The target is thymidylate kinase from Photobacterium, with this sequence: MVLSECRQLMSQHSFVEARLVHDFLSAGWSIHFIDYEGNDVPLTDTYGIPCSFDSLKQAEDQVNQVGECPVRIDSLFRFAER

The starting antibody Fv, numbered sequentially along each chain, is: VH: EVQLEQSGAELMKPGASVKISCKATGYILFFSNIEWIKQRPGHSLEWIGEIFFGIDLEYYNEKVKGKVTFTADASSNTAYMQLSSLTSEDSAVYYCARDYGNDSYWGQGTTLTVSS VL: DIELTQSPATLSVTPGDSVSLSCRASQSVGPILHWYQQKSHESPRLLIKYARVLASGIPSRFSGSGSGTDFTLSINSVETEDFGVYFCQQNENNVYTFGGGTKLDIK

Backbone model:
Amino acid sequence: MVLSECRQLMSQHSFVEARLVHDFLSAGWSIHFIDYEGNDVPLTDTYGIPCSFDSLKQAEDQVNQVGECPVRIDSLFRFAER
Amino acid sequence: EVQLEQSGAELMKPGASVKISCKATGYILFFSNIEWIKQRPGHSLEWIGEIFFGIDLEYYNEKVKGKVTFTADASSNTAYMQLSSLTSEDSAVYYCARDYGNDSYWGQGTTLTVSS
Amino acid sequence: DIELTQSPATLSVTPGDSVSLSCRASQSVGPILHWYQQKSHESPRLLIKYARVLASGIPSRFSGSGSGTDFTLSINSVETEDFGVYFCQQNENNVYTFGGGTKLDIK
Repeated sequence: MVLSECRQLMSQHSFVEARLVHDFLSAGWSIHFIDYEGNDVPLTDTYGIPCSFDSLKQAEDQVNQVGECPVRIDSLFRFAER
Repeated sequence: EVQLEQSGAELMKPGASVKISCKATGYILFFSNIEWIKQRPGHSLEWIGEIFFGIDLEYYNEKVKGKVTFTADASSNTAYMQLSSLTSEDSAVYYCARDYGNDSYWGQGTTLTVSS
Repeated sequence: DIELTQSPATLSVTPGDSVSLSCRASQSVGPILHWYQQKSHESPRLLIKYARVLASGIPSRFSGSGSGTDFTLSINSVETEDFGVYFCQQNENNVYTFGGGTKLDIK
């Protein structure tokens, strides 16, 4: 979901939390908004590719540009089998 | 599936140190986090700390600062919590746990008894 | 520190009754409040995350509501497997606090 859509949903109080997710393979941070149904809504570019940030601070600053939202740090869970 | 298997019960004397283990299966510990929780008999759950080993980030309950040390072994995918300078107030069940998404995974608990 | 106060401390009911358990935070935690169940001699089990989202495998007779400081866990038509202790928990800003618990007993 692109930045403008995330801002609109945030203004409608649609998100409970923003999770800052570290990807150990890329060493970058991504932003995942959680809605009131528990759905994961990643911040993406216009092509649907998740935005990546070089630092935790940059990711936090981006959440603040979307709107006021509780923030939680998380790590990527990539290699667990289901 | 995610599973957390803890070490067995410990009987310790005051002033000693103990190391409780938590072996994770179903995910890679160093790419994720783990939490430690204390429960004294007849008391509520007390958060001890949360550790992100792969990024060297740790959060401790202020009340246990200096009491606990967190370590891990990547090759065995095992987390450790060391408790030092044991007193009777450290007698409790200790849990390791992992929050992920809308789920939570808990170890079976490790009973620590500190007795003179 | 954010304190979570649960009430009542003990609630005695007959299977088939519907119940509500209360959790009050000392300051606003927004929707960041979770509910756990602990049966005798067992580890805690997550029931509800973010005040109202059921965890995987939790029966729909469980529900949660509230935001800010006042939260409720509801059990519609209590079953015998539901007896145990219920804890609320918050973890805003990676700081974790548990409530004192409510014991749900058979009448």

Every structure and effect described here comes from a computational prediction, not a measurement.

## VH position 55

Is VH Ile55Pro likely to gain or lose affinity for the target? It is predicted to gain.

In CDR-H2, isoleucine rests against the target's His22, Phe24 and Trp29; proline keeps His22 and Trp29. VH Glu50 loses its salt bridge to target Arg72, and VH Leu57 leaves Ile73. However, VH Val2 now meets target Phe79, while VH Gly26 and Ile28 form backbone hydrogen bonds with Ala80 and Arg78. Proline's rigid ring may set the loop in a shape that seats the whole domain better. This mutant becomes the current lead.

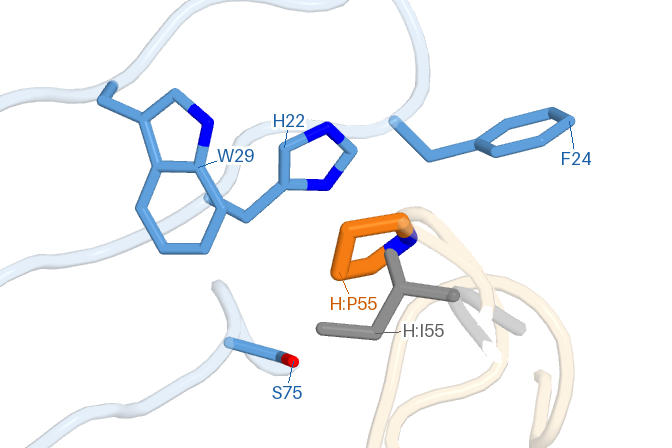
VH Ile55Pro near target His22, Phe24, Trp29 and Ser75, with the old side chain gray, the new one orange and the target's residues blue. Dashes in these pictures mark polar contacts in a single prediction; some don't hold up in repeat predictions, and the text doesn't count them.

## Leucine at VH 55

Would VH Pro55Leu make the binder better? Probably not; it looks worse.

Leucine adds target Phe24 to proline's contacts, and CDR-H1 makes new hydrogen bonds to target Ser75. But VH Val2 leaves the target's Phe77 and Phe79, and the bond from VH Gly26 to Ala80 disappears. Like isoleucine, leucine touches more locally yet fares worse, suggesting that loop shape matters more here. Proline stays.

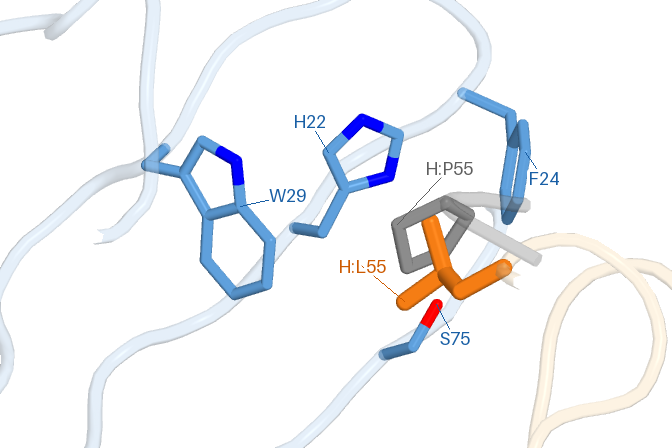
VH Pro55Leu beside target His22, Phe24, Trp29 and Ser75.

## VL position 92

Does binding survive VL Glu92Leu intact? No, it is predicted to weaken.

Both side chains lie against target Pro70 from CDR-L3, so the greasier leucine finds no new partner. Elsewhere, VH Asn33 loses its hydrogen bond to the backbone of target Ser75, though a like-charge encounter between VL Lys49 and target Arg72 also goes. The local contacts do not explain the decline. Glutamate stays.

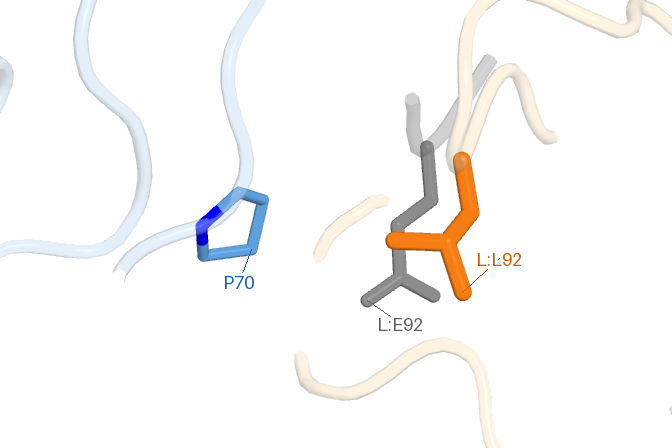
VL Glu92Leu beside target Pro70.

## VL position 50

Does VL Tyr50Arg help or harm binding? It harms it badly, by prediction.

This CDR-L2 tyrosine lies across the target's strand residues Val16, Glu17 and Ile34, and hydrogen-bonds to Glu17. With arginine, the model cannot place the binder reliably. Arginine might in principle pair with Glu17, but it lacks the broad ring and would bring positive charge near target Arg19.

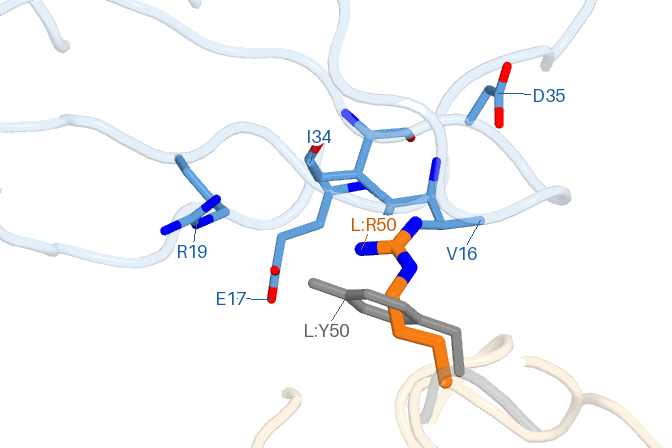
VL Tyr50Arg, laid onto the earlier design's pose, with target Val16, Glu17, Arg19, Ile34 and Asp35.

## Isoleucine at VL 50

With VL Tyr50Ile, would the binder hold the target more firmly? No, the prediction is much less firmly.

Again, no dependable binding arrangement emerges. Isoleucine is hydrophobic, like target Val16 and Ile34, but it is shorter than tyrosine and cannot hydrogen-bond to Glu17 through its side chain. Together, the two mutants suggest that this site wants a flat ring with a polar tip. Tyrosine stays.

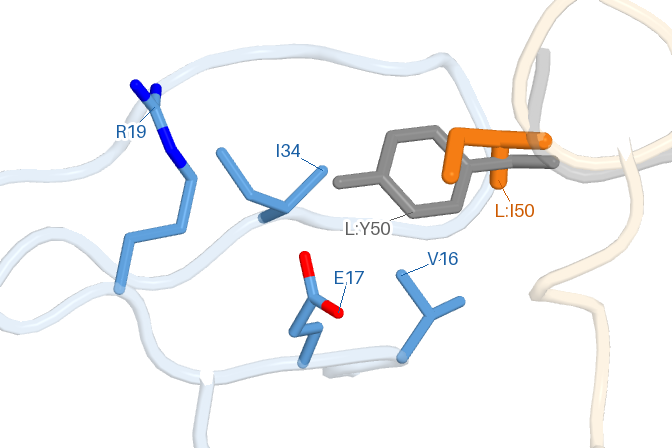
VL Tyr50Ile, laid onto the earlier design's pose, with target Val16, Glu17, Arg19 and Ile34.

## VH position 28

What does VH Ile28Gly do to binding? It is expected to impair it.

In CDR-H1, isoleucine's backbone bonds to that of target Arg78, whereas glycine only grazes Phe79. The binder shifts, VH Val2 and Gly26 lose their hold on the target's Phe77 to Ala80 loop, and new contacts from VH Asn77 to Phe79 and VH Asp99 to Arg72 do not compensate. Glycine could make the same backbone bond, so added flexibility is a plausible culprit. Isoleucine remains.

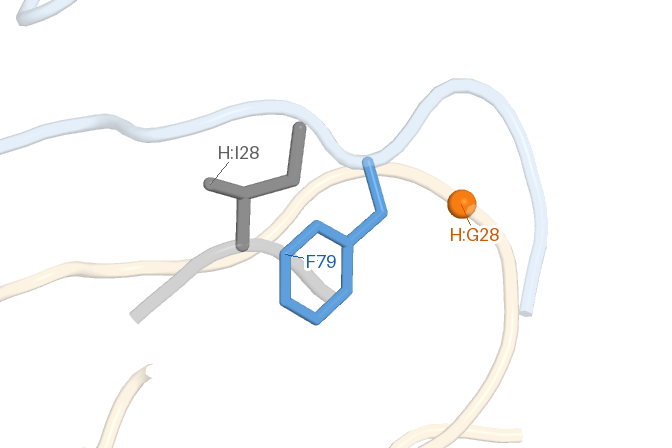
VH Ile28Gly near target Phe79, with the old binder laid onto the new pose.

## Glycine at VH 55

Is affinity likely to rise or fall with VH Pro55Gly? It is predicted to fall sharply.

Proline sits against the target's His22 and Trp29, while the glycine mutant has no trustworthy docked structure. Swapping the most constrained residue for the most flexible probably costs both the loop's shape and its nonpolar contact with those rings.

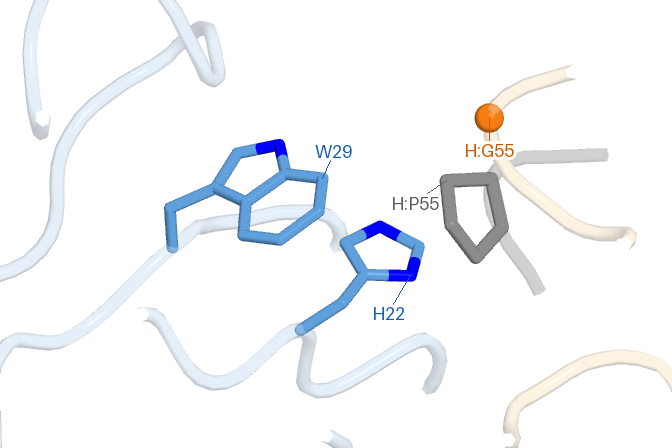
VH Pro55Gly with target His22 and Trp29.

## VH positions 28, 98 and 105

Would VH Ile28Leu, Arg98Tyr and Tyr105Phe together improve the binder? Probably not; it looks far worse.

In the current lead, VH Ile28 bonds to the backbone of target Arg78. In CDR-H3, Arg98 forms a salt bridge with target Asp74, hydrogen-bonds to Ser75's backbone and joins Tyr105 against Phe77. The mutant cannot be positioned with confidence. Losing arginine's charge is a reasonable suspect, but no mutation is isolated, and none is kept.

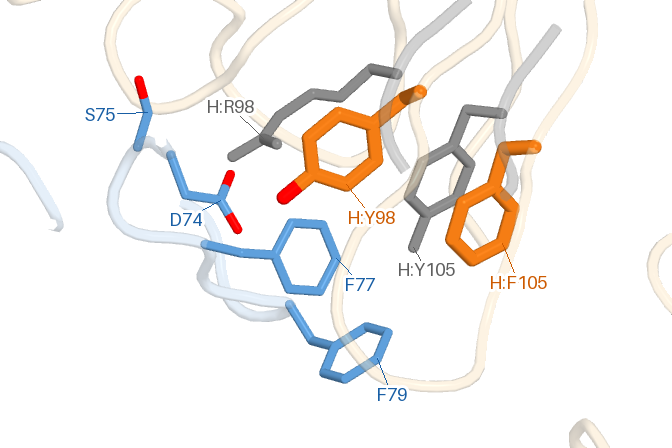
VH Arg98Tyr and Tyr105Phe with target Asp74, Ser75, Phe77 and Phe79.

## VH 31 and 100, VL 94

Does binding come through VH Phe31Glu, VH Tyr100Leu and VL Asn94Tyr intact? No, it weakens in the model.

VH Glu31 keeps target Phe24, drops Leu25 and turns its Arg78 contact into a salt bridge. VH Leu100 trades packing on Phe77 for a backbone hydrogen bond to Arg72. VL position 94, previously without a stable partner, now reaches target Glu60 and Val71 to Ile73.

VH Asp99 also gains salt bridges, though it approaches the like-charged target Asp74, and VH Ile28 and Asn33 lose their bonds to Arg78 and Ser75. New contacts evidently need not add up to a better design. The current lead stands.

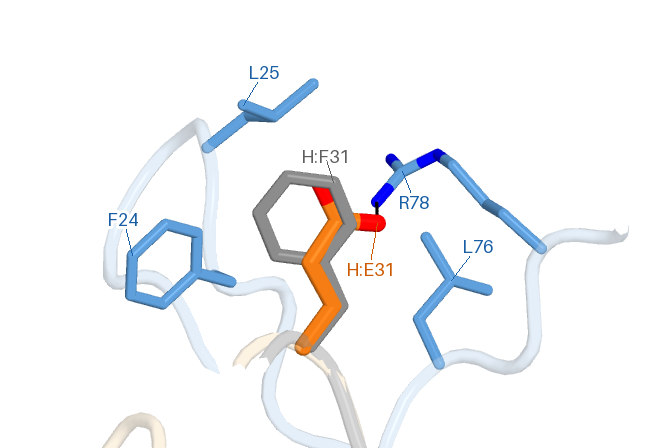
VH Phe31Glu with target Phe24, Leu25, Leu76 and Arg78.

## VH position 33

Is VH Asn33Glu a help or a hindrance? It is a severe hindrance to predicted binding.

This CDR-H1 asparagine hydrogen-bonds to target Ser75, including its backbone. With glutamate, the model settles on no convincing complex. Glutamate is longer, lacks the amide's donor group and would put negative charge near target Asp74; any of these could spoil the fit.

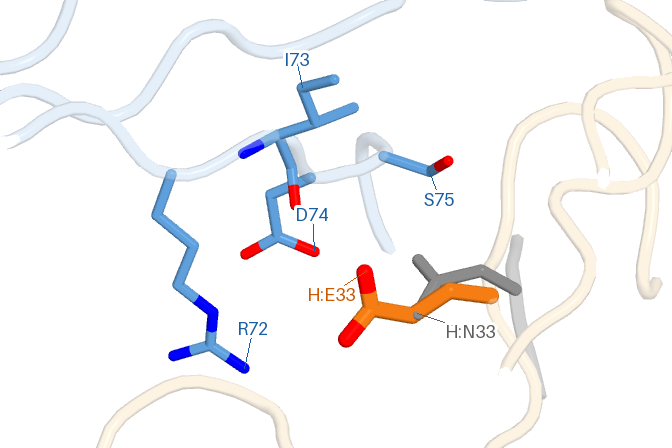
VH Asn33Glu, laid onto the earlier design's pose, with target Arg72, Ile73, Asp74 and Ser75.

## VH position 30

Would VH Phe30Ile give a firmer grip on the target? Yes, the modelled grip is firmer.

Phenylalanine only brushes target Phe24, and isoleucine has no consistent partner in this mutant, so contacts do not account for the gain. Perhaps a smaller, branched side chain suits the shape of CDR-H1. The mutation joins Pro55 in the current lead.

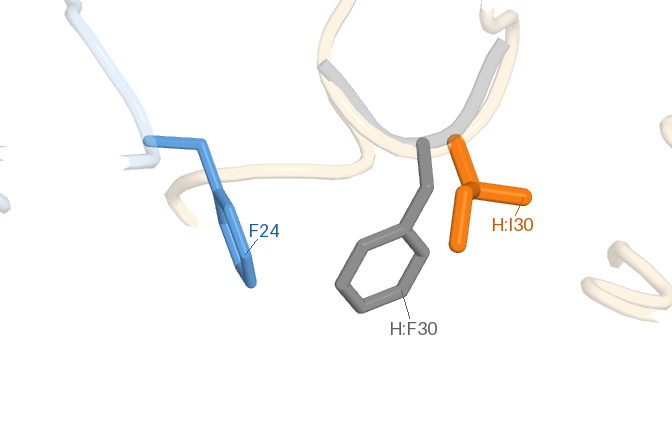
VH Phe30Ile near target Phe24.

## VH 28 and 31, VL 96

How do VH Ile28Leu, VH Phe31Ala and VL Tyr96Trp affect binding? Together they are predicted to enhance it.

VH Leu28 merely skims target Arg78, where isoleucine packed and made a backbone bond. VH Ala31 keeps Phe24 but releases Leu25 and Arg78. VL Trp96 gives up tyrosine's hydrogen bond to target Arg72, which the backbone of VL Asn91 now engages. VL Ile32 trades target Pro70 for Val16, and VH Tyr105 leaves Phe77.

Every mutated position loses contact, so the benefit may lie in how the loops settle. No one mutation can take the credit, and all three enter the current lead.

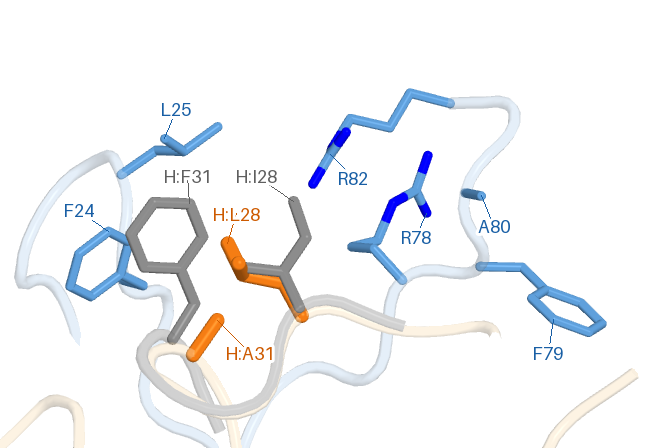
VH Phe31Ala and Ile28Leu with target Phe24, Leu25, Arg78, Phe79, Ala80 and Arg82.

## VH position 54

Should we expect VH Gly54Ala to gain or lose affinity? It is likely to lose some.

In CDR-H2, glycine sits just within reach of target His22 and Phe24. Alanine leans on Phe24 and makes a backbone hydrogen bond to His22, but VH Asn33 loses its bonds to target Ser75. The extra methyl group may nudge the binder away from a more valuable interaction. Glycine stays.

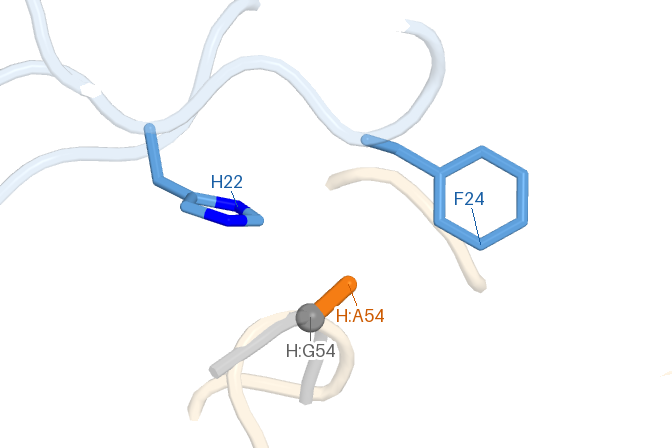
VH Gly54Ala beside target His22 and Phe24.

## VH position 27

Would the binder be better with VH Tyr27Gln? Probably not; it looks much worse.

The CDR-H1 tyrosine rests on target Phe77, while glutamine finds no lasting contact. VH Val2 also leaves Phe77, VH Gly26 loses Ala80, and VH Ala31 loses Phe24. The aromatic pairing seems to anchor this edge of the interface in a way a flexible, polar side chain cannot.

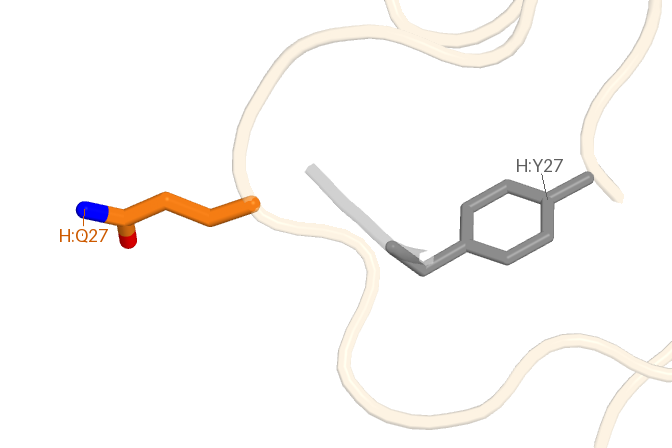
VH Tyr27Gln, with the old binder laid onto the new pose and no target residue close enough to draw.

## VH positions 52, 54 and 100

Does binding hold up under VH Phe52Leu, Gly54Ala and Tyr100Glu? No, it is predicted to weaken greatly.

VH Leu52 keeps phenylalanine's contacts with target Ile73 and Asp74. VH Ala54 packs against Phe24 and makes backbone bonds to His22 and Ser75, but VH Glu100 abandons tyrosine's place on Phe77. Despite new polar contacts to target Arg72 through Asp74, VH Val2 and Gly26 let go of the Phe77 loop. Gly54Ala alone costs less, so the loss of one or both rings probably adds to the damage. None is kept.

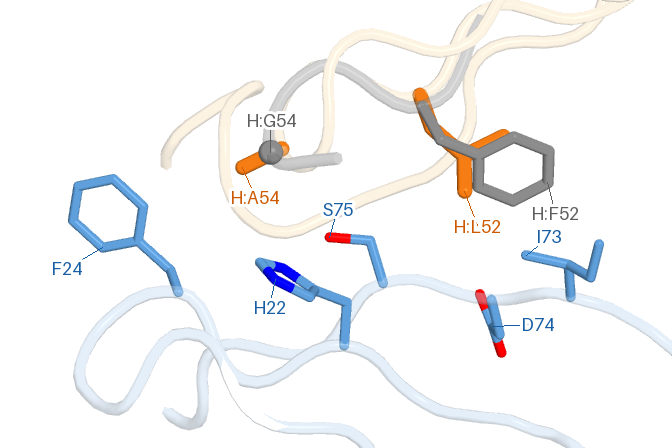
VH Phe52Leu and Gly54Ala with target His22, Phe24, Ile73, Asp74 and Ser75.

## Asparagine at VH 55

Does VH Pro55Asn help binding or harm it? The model predicts serious harm.

Proline's fit against target His22 and Trp29 gives way to an uncertain complex. Asparagine offers neither a constrained backbone nor much nonpolar surface. That fits the pattern here: isoleucine and leucine trail proline, while glycine and asparagine lose reliable docking altogether.

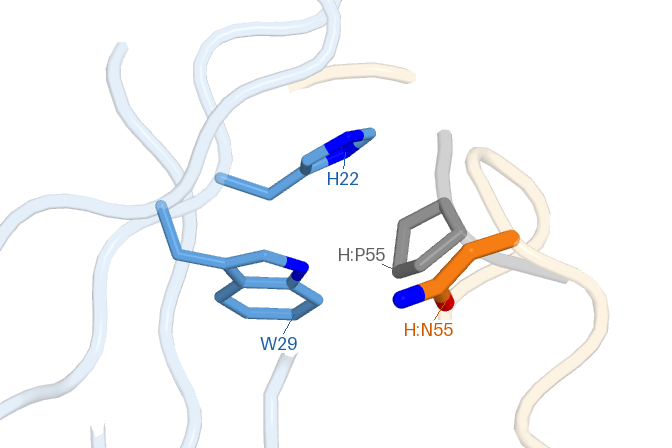
VH Pro55Asn with target His22 and Trp29.

## VH 55 and 57, VL 94

Would VH Pro55Tyr, VH Leu57Ile and VL Asn94Tyr tighten the binder's hold? No, the computed hold is far weaker.

In the current lead, VH Pro55 and Leu57 share target Trp29, and VL Asn94 hydrogen-bonds to Arg72 and the backbone of Val71. The mutant yields no credible placement. Removing proline is a likely contributor, given the single mutants there, but the effects cannot be separated. The current lead stays.

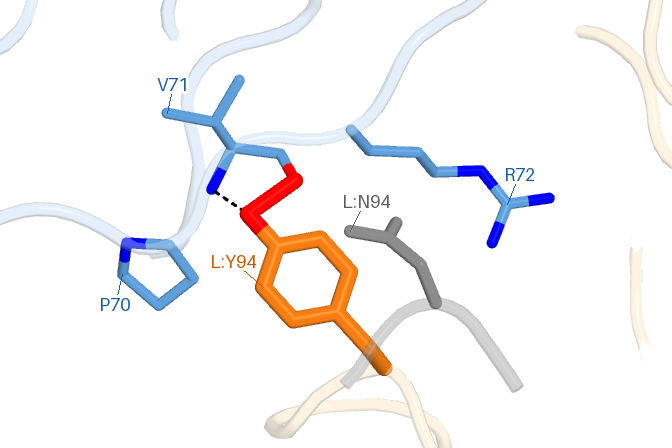
VL Asn94Tyr with target Pro70, Val71 and Arg72.

## What this target wants

The best design carries VH Ile28Leu, Phe30Ile, Phe31Ala and Ile55Pro with VL Tyr96Trp. It has a confidently modelled interface and is predicted to bind far better than the start.

Its sequence is: VH: EVQLEQSGAELMKPGASVKISCKATGYLLIASNIEWIKQRPGHSLEWIGEIFFGPDLEYYNEKVKGKVTFTADASSNTAYMQLSSLTSEDSAVYYCARDYGNDSYWGQGTTLTVSS VL: DIELTQSPATLSVTPGDSVSLSCRASQSVGPILHWYQQKSHESPRLLIKYARVLASGIPSRFSGSGSGTDFTLSINSVETEDFGVYFCQQNENNVWTFGGGTKLDIK

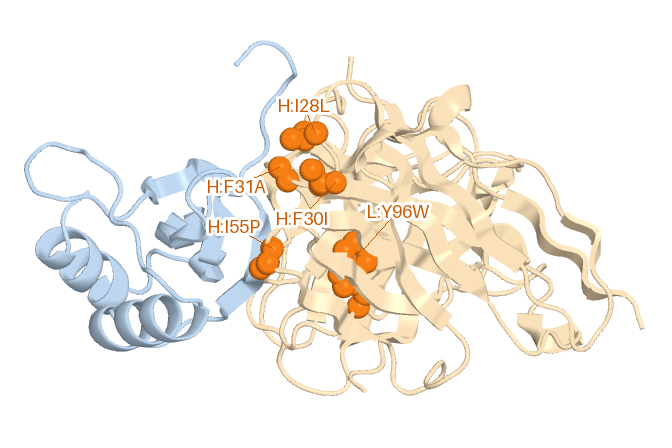
The final complex, with the target pale blue, the binder pale orange and side chains that differ from the start as orange spheres.

The predictions favor aromatic residues at two anchors: VL Tyr50, across target Val16, Glu17 and Ile34, and VH Tyr27, on target Phe77. VH Val2, Arg98 and Tyr100 also gather around Phe77, while VH Gly26 pairs with Ala80's backbone. Against target His22 and Trp29, the preference is a rigid proline at VH 55, with glycine before it. Beside Phe24, VH 30 and 31 do well with nonpolar side chains smaller than phenylalanine, although alanine at 31 was tested only in combination.

Along the target's Val71 to Ser75 strand, the favored design is mostly polar: neutral VH Asn33 at Ser75, positive VH Arg98 at Asp74, and VL Asn91 and Asn94 at Arg72. VH Phe52 and Tyr59 cover Ile73.

The predictions argue against removing the anchoring tyrosines, putting glycine at VH 28, replacing VH Pro55 or placing an acid at VH 33. They also warn against buying a local contact at the expense of the target's Ser75 or its Phe77 to Ala80 loop.